# Minibinder variants against Cytophagales aspartate kinase

The target is aspartate kinase from Cytophagales, possibly a single domain of it.

Target sequence: MTLAETISDLINKSPFLQEGIAEGIVNYSALARKLNPEINVLMNKEIQEGAIVMALKRMAHKVEASGMEDEAKEYIRHMGDILVRSDLVDFAYKNSPTLISCQKNLLELVQNITGDLFHASSKGMHETNIITSKSFAPKVIELFEGEEKLTEIQDLAAVTMRMPMSYDKDAPGVFYFILKTLAWNKINVVEFISTKHEFSIVIEKSEINKTFNLLHNMKNG

Starting binder: GYTPEERRRRQYAALFAAARLAYRLDPLFFDSDTEDVQLVVRFDPEDGRFRVFLRIDGEDIEEFSS

Predicted structure:
């Protein structure tokens, strides 16, 4: 691979750098110093910083803003209403051979509940998280009594938006834009979960108004 | 332990890592027939770290830890 091809590959993997380059706000000497070690590895030789700077400048003349932000905004405009559920609790339990049985029993109870119950779970390598409505939390405690509880976080809320049902285009970068916007606006996130059908942001109760307003502005702005 | 400033810095890194991952995986999320793909960012209050997972068919694949 040539130097130009190597740099193009690295930049194309970073929408953030592409946006910065397109807007003309990138310090190319600083970027070259940052990329130099990785470029040396990828090319299996030492490349001079000045050569990287010149290659970046040549590529920058060819970089065009993707329109990704505009496409993401249009997609978000077609997303469903912003749904807020308050009074959530997040439990973390250490993984164990018996935890699966507890989760199975919990799922059986959850699927039989009608109404506005928020319930989400995730299993990591070492622990399992269960996020549920405060009213249901005593059932989680009861069912998992023999399991090792690592943490319990009270006073959470979830903000959810559904993907558009009638919008027939995918929008590459919609989750990039949402996640970037969350990061820039300093919302304290406990959990973010996205699928092709919806996303949910789990936050402390005190963050509800800021999160709702942020999403509302993204949807209606 | 961790400070609020450290949490914010770790969250920033994790949210941008997730954003870059979502961009690379857009075909998997939007054009795939696979219904069981999720992108998850989760805060662990015990150690103050953020983790980014892909959940595929009920199994989490850790992609980043701050």
């Amino acid at each position: 691979m040539t130097l130009a091809e190597t740099i193009s590959d690295l930049i194309n993997k970073s929408p953030f750098l592409q946006e910065g380059i397109a807007e003309g706000i990138v310090n190319y000497s600083a970027l070259a110093r940052k990329l130099n070690p990785e470029i040396n590895v990828l090319m299996n030789k030492e490349i001079q910083e000045g050569a990287i700077v010149m290659a970046l400048k040549r590529m920058a003349h060819k970089v065009e803003a993707s329109g990704m932000e505009d496409e993401a905004k249009e997609y978000i405009r077609h997303m469903g209403d912003i749904l807020v559920r308050s009074d959530l609790v997040d439990f973390a339990y250490k993984n164990s051979p018996t935890l699966i049985s507890c989760q199975k029993n919990l799922l059986e109870l959850v699927q039989n509940i009608t109404g506005d119950l928020f319930h989400a779970s995730s299993k990591g390598m070492h622990e399992t998280n269960i996020i549920t409505s405060k009213s249901f939390a005593p059932k989680v405690i009861e069912l998992f009594e023999g399991e090792e509880k690592l943490t319990e976080i009270q006073d959470l809320a979830a903000v959810t938006m559904r993907m558009p049902m009638s919008y027939d285009k995918d929008a590459p970068g919609v989750f990039y834009f949402i996640l970037k916007t969350l990061a820039w606006n300093k919302i304290n996130v406990v959990e973010f979960i996205s699928t092709k059908h919806e996303f949910s942001i789990v936050i402390e109760k005190s963050e509800i108004n800021k999160t709702f307003n942020l999403l509302h502005n993204m949807k209606n702005g | 332990g961790y400070t609020p400033e450290e949490r914010r810095r770790r969250q920033y890194a994790a949210l941008f890592a997730a954003a870059r991952l979502a961009y690379r995986l857009d075909p998997l999320f939007f054009d795939s027939d696979t219904e069981d793909v999720q992108l998850v960012v989760r805060f662990d209050p015990e150690d103050g770290r953020f983790r980014v997972f892909l959940r595929i068919d009920g199994e989490d694949i850790e992609e980043f830890s701050s």

All structures and binding outcomes here are computed predictions, not measurements.

## 1. Positions 30 and 53

With F to K at position 30 and F to Y at position 53, computed binding goes up sharply. In the binder's helix, K30 trades packing against target V174 and F175 for a salt bridge to D170 and a hydrogen bond to the A171 backbone. Binder Y53, in the second strand, still rests on target G124. Either edit could be responsible, and this mutant becomes the parent.

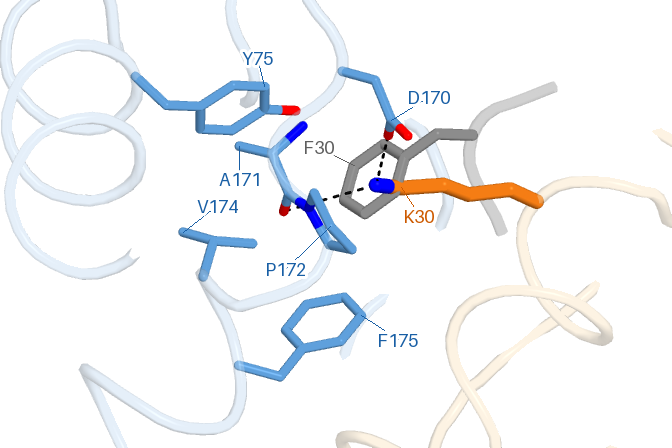
F to K at position 30 near target D170 and F175, with the old side chain gray, the new orange and the target blue. In every panel, a dashed line is a polar contact in that particular model; the text goes by what most predictions agree on, which may be fewer bonds.

## 2. Positions 12 and 19

Two helix edits, Y to Q at position 12 and A to W at position 19, send computed binding far down. Binder Q12 loses the tyrosine's hydrogen bonds to target N188 and the K186 backbone. Binder W19 keeps target Y176 but loses L179, and the pose shifts, suggesting that the indole is too bulky. The parent stays.

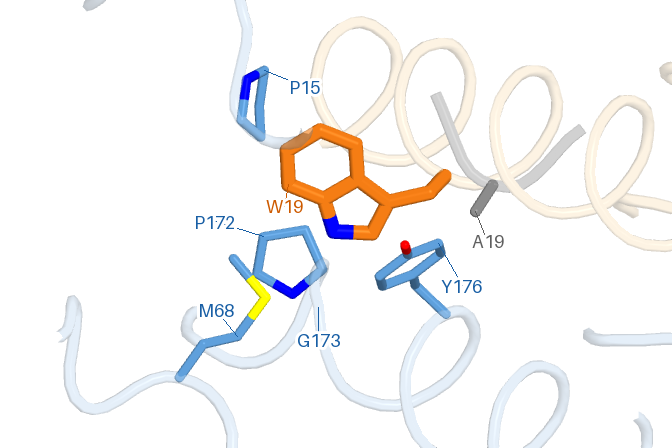
A to W at position 19 near target Y176, with the old binder laid onto the new pose.

## 3. Positions 35 and 41

E to H at position 35 joins V to Y at position 41, and computed binding drops steeply. In the parent, loop residue E35 hydrogen-bonds to target H197, while V41 in the first strand pairs with the backbone of target F192. The mutant cannot be placed reliably, so no new contacts explain the drop. Neither edit is kept.

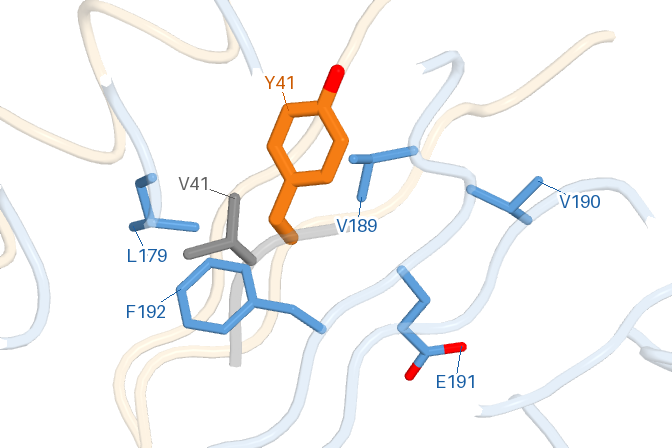
V to Y at position 41 near target V190 and F192.

## 4. Positions 8 and 23

After R to Y at position 8 and Y to H at position 23, computed binding goes down heavily. In the helix, Y8 gains packing against target K186 and N188. However, binder H23 holds none of the broad target patch that tyrosine covers, including P15, M68 and Y176. That loss plausibly outweighs the gain, and the parent stands.

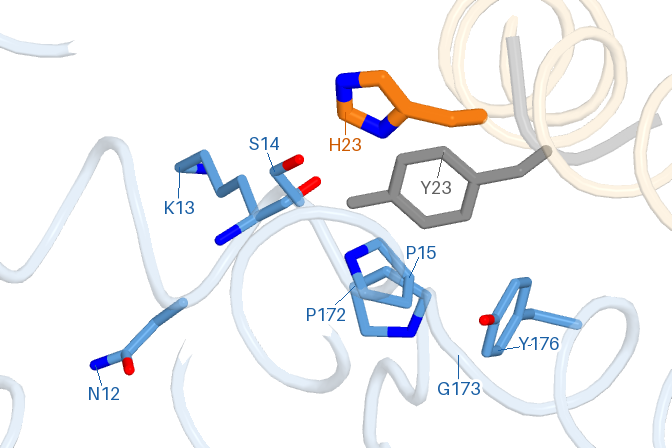
Y to H at position 23 near target K13, P15 and Y176.

## 5. Positions 43 and 63

F to I at position 43 and E to L at position 63 leave computed binding about level. Binder I43 preserves the backbone hydrogen bond to target V190, which needs no aromatic ring. In the third strand, position 63 gives up only a glancing contact with target M125. The parent is retained.

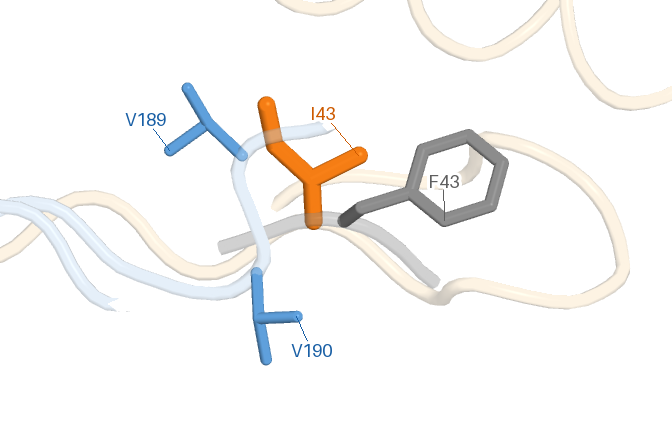
F to I at position 43 beside target V189 and V190.

## 6. Positions 23 and 40

This mutant has Y to L at position 23 and V to K at position 40, and computed binding goes down. Binder L23 reaches target M68 and Y176 but misses the rest of the tyrosine's patch. Binder K40 adds a hydrogen bond to target S122. Reduced coverage at 23 is again a plausible cause, and both edits are dropped.

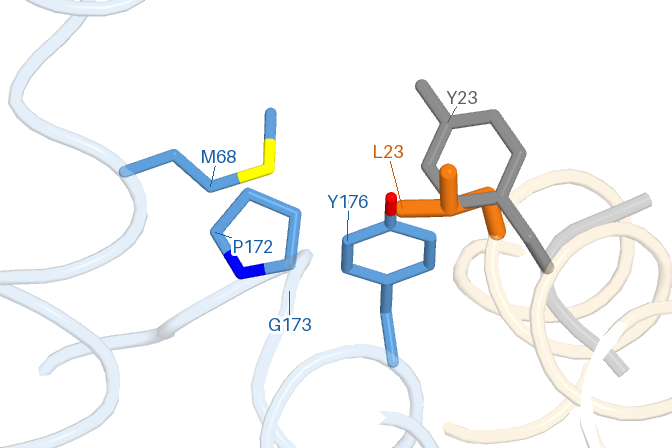
Y to L at position 23 near target M68 and Y176, with the old binder overlaid on the new pose.

## 7. Positions 26 and 34

With D to E at position 26 and T to Q at position 34, computed binding goes up. Binder D26 sits near the like charge of target D170. The longer E26 hydrogen-bonds to the backbone of target G173 and V174, probably a better setting for a carboxylate. Binder Q34 loses a backbone hydrogen bond to target K196, so the contacts point to E26 without isolating it. Both edits enter the parent.

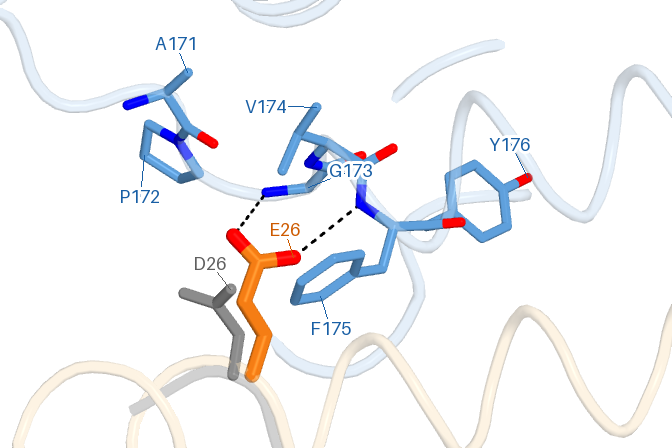
D to E at position 26 near target G173, V174 and F175.

## 8. Positions 32 and 43

S to R at position 32 and F to D at position 43 bring computed binding far down. The parent's S32 and F43 make backbone hydrogen bonds to target K196 and V190, respectively. A charge beside that valine may be costly, but the mutant has no dependable pose to judge from and is set aside.

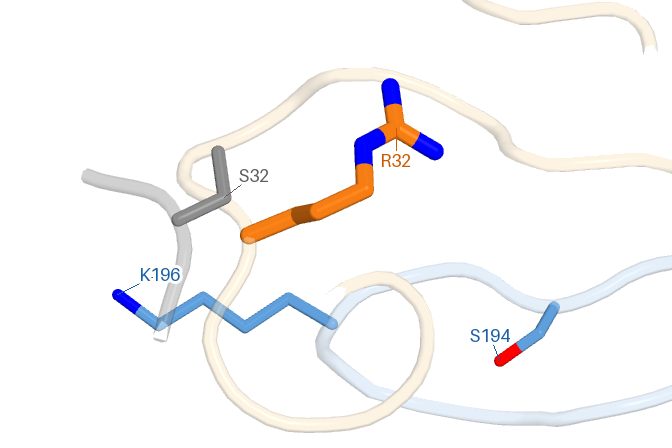
S to R at position 32 near target S194 and K196.

## 9. Positions 41 and 42

V to R at position 41 comes with R to L at position 42, and computed binding falls sharply. Binder R41 loses the backbone pairing with target F192, and binder L42 cannot form the salt bridges to target D90 and E191. Either loss could weaken the first strand's hold. The parent is unchanged.

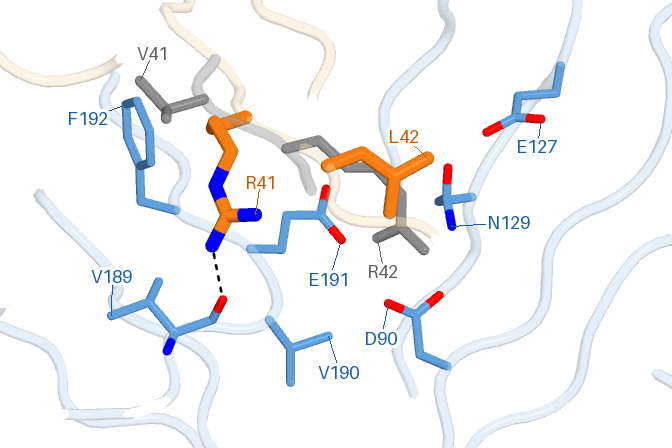
V to R at position 41 and R to L at position 42 near target D90, E191 and F192.

## 10. Positions 38 and 42

After Q to W at position 38 and R to Y at position 42, computed binding hardly moves. Binder Y42 lies against target E191 without the salt bridges, while binder W38 extends its packing from target I193 to T195. Either the bridges are dispensable or the tryptophan compensates. The parent stays.

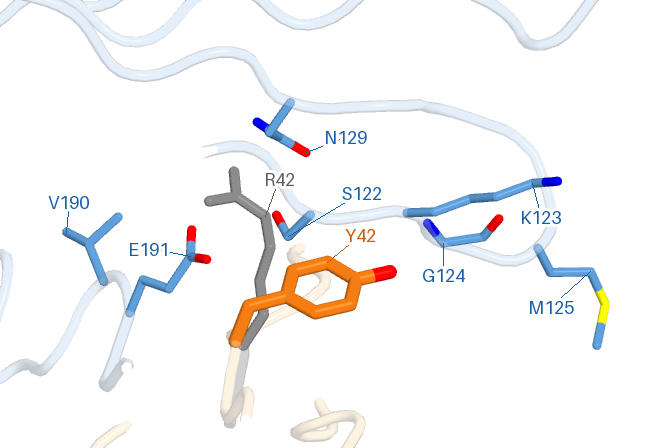
R to Y at position 42 near target N129 and E191.

## 11. Positions 39 and 40

L to G at position 39 and V to L at position 40 drive computed binding down steeply. Binder G39 still pairs with the target S194 backbone but has no side chain for F175 and F192. Binder L40 shifts from target E191 to I193. Lost hydrophobic packing and a more flexible strand are likely causes. Neither edit carries forward.

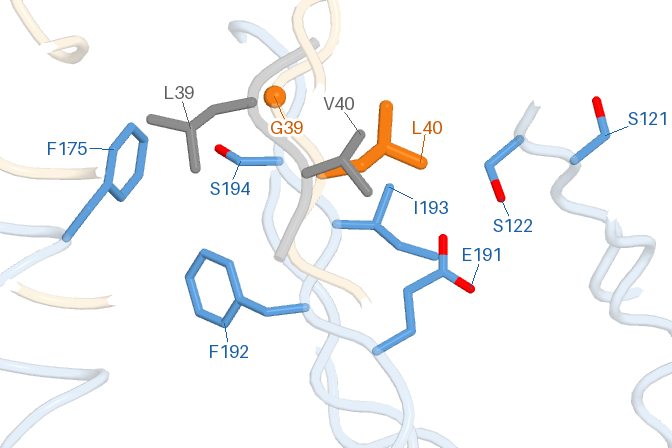
L to G at position 39 and V to L at position 40 near target F175, F192 and I193.

## 12. Positions 24 and 30

With R to Y at position 24 and K to E at position 30, computed binding goes down. Position 24 has little target contact in either form. Binder E30 bonds through backbone to target K196 but forfeits the salt bridge to D170, which may now repel it. The parent is retained.

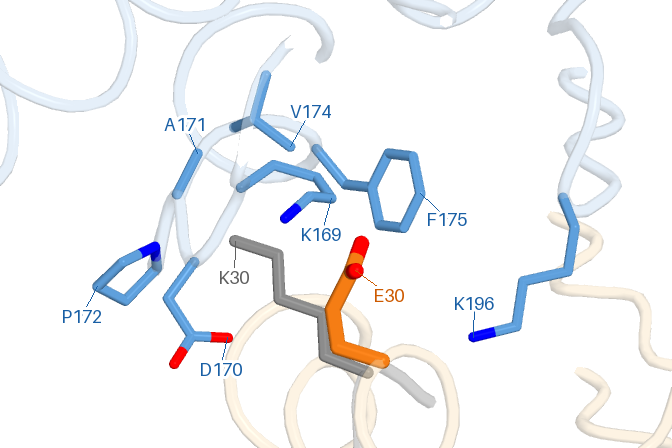
K to E at position 30 near target D170 and K196.

## 13. Positions 30 and 43

K to F at position 30 and F to I at position 43 send computed binding up. Binder F30 exchanges the salt bridge for a hydrophobic cluster of target Y75, M163, A171, V174 and F175, while binder I43 keeps its backbone bond. Since I43 also appears in the neutral mutant 5, the ring is the likelier contributor, hinting that Y53 drives the gain in mutant 1. This becomes the parent.

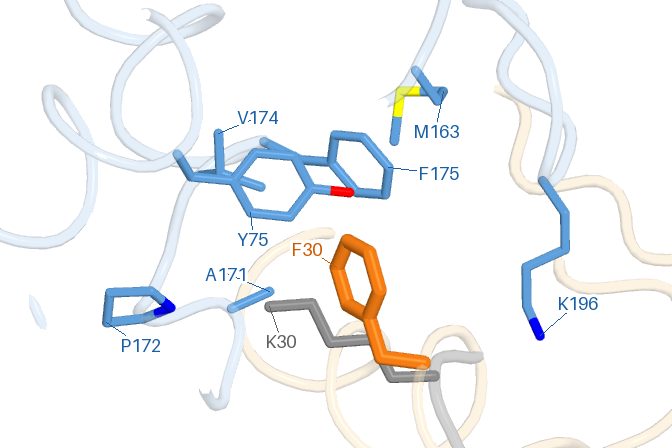
K to F at position 30 among target Y75, M163, V174 and F175.

## 14. Positions 22 and 38

A to Y at position 22 is paired with Q to A at position 38, and computed binding declines. Binder Y22 gains contacts with target F175, L179 and F192, but binder L15, A19 and F30 lose some packing, perhaps through crowding. Binder A38 also gives up a hydrogen bond to the target S121 backbone and packing against S122 and I193. Both edits are dropped.

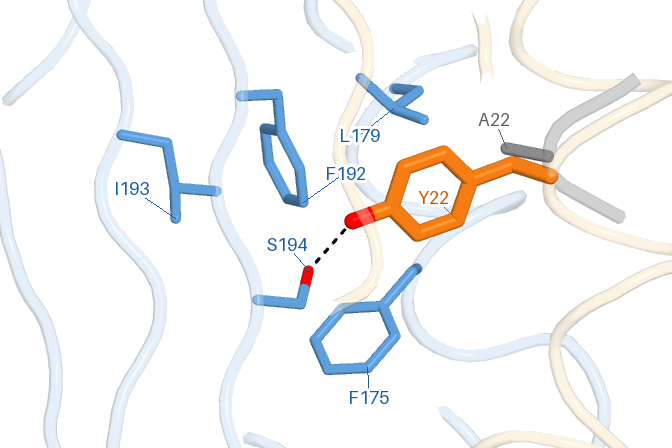
A to Y at position 22 near target F175, L179 and F192.

## 15. Positions 40 and 53

Following V to I at position 40 and Y to Q at position 53, computed binding holds about steady. Binder I40 adds contact with target I193, and binder Q53 replaces ring packing with a hydrogen bond to the target K123 backbone. These exchanges appear to balance, and the parent stands.

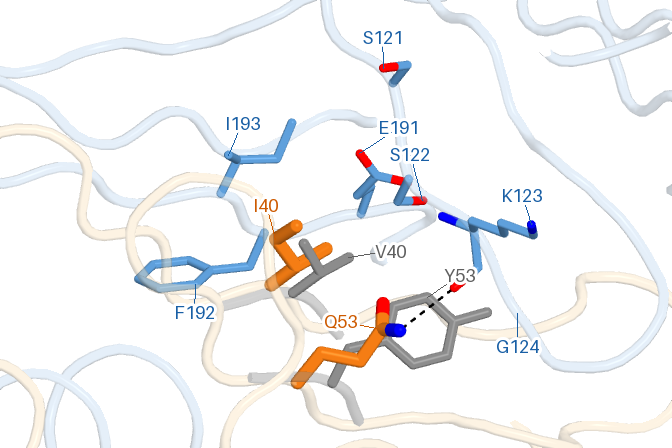
V to I at position 40 and Y to Q at position 53 near target K123 and I193.

## What the predictions favor

The best design is mutant 13, with computed binding far above the start, from which it differs by E26, Q34, I43 and Y53.

Final binder: GYTPEERRRRQYAALFAAARLAYRLEPLFFDSDQEDVQLVVRIDPEDGRFRVYLRIDGEDIEEFSS

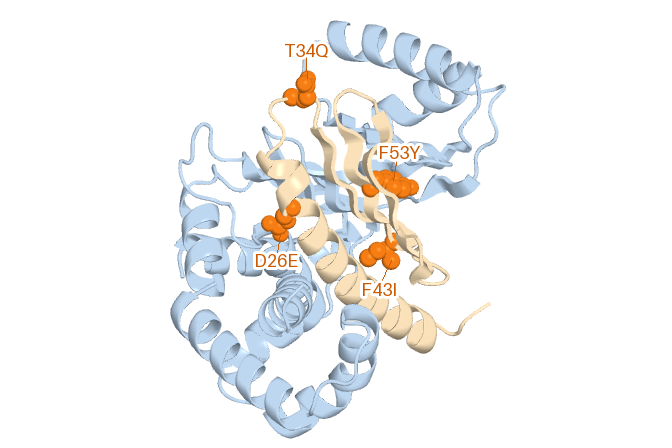
The final complex, with the target pale blue, the binder pale orange and side chains that differ from the start as orange spheres.

Because every mutant carries paired edits, preferences at single positions are inferences. Along the binder's helix, the predictions favor tyrosine at 12 to hydrogen-bond with target K186, and tyrosine at 23 to span target P15 and Y176. They favor glutamate at 26 to reach the target backbone from G173 to Y176, and phenylalanine at 30 for the hydrophobic cluster. Positions 19 and 22 are best kept small.

The binder's first strand pairs through positions 39, 41 and 43 with target S194, F192 and V190. Hydrophobic side chains suit it: leucine at 39, valine at 41, and isoleucine or phenylalanine at 43. Positions 38, 40, 42 and 53 allow some variation.

The predictions argue against shrinking position 23, placing an acid at 30 or 43, stripping the side chain from 39, or putting a bulky or charged residue at 41.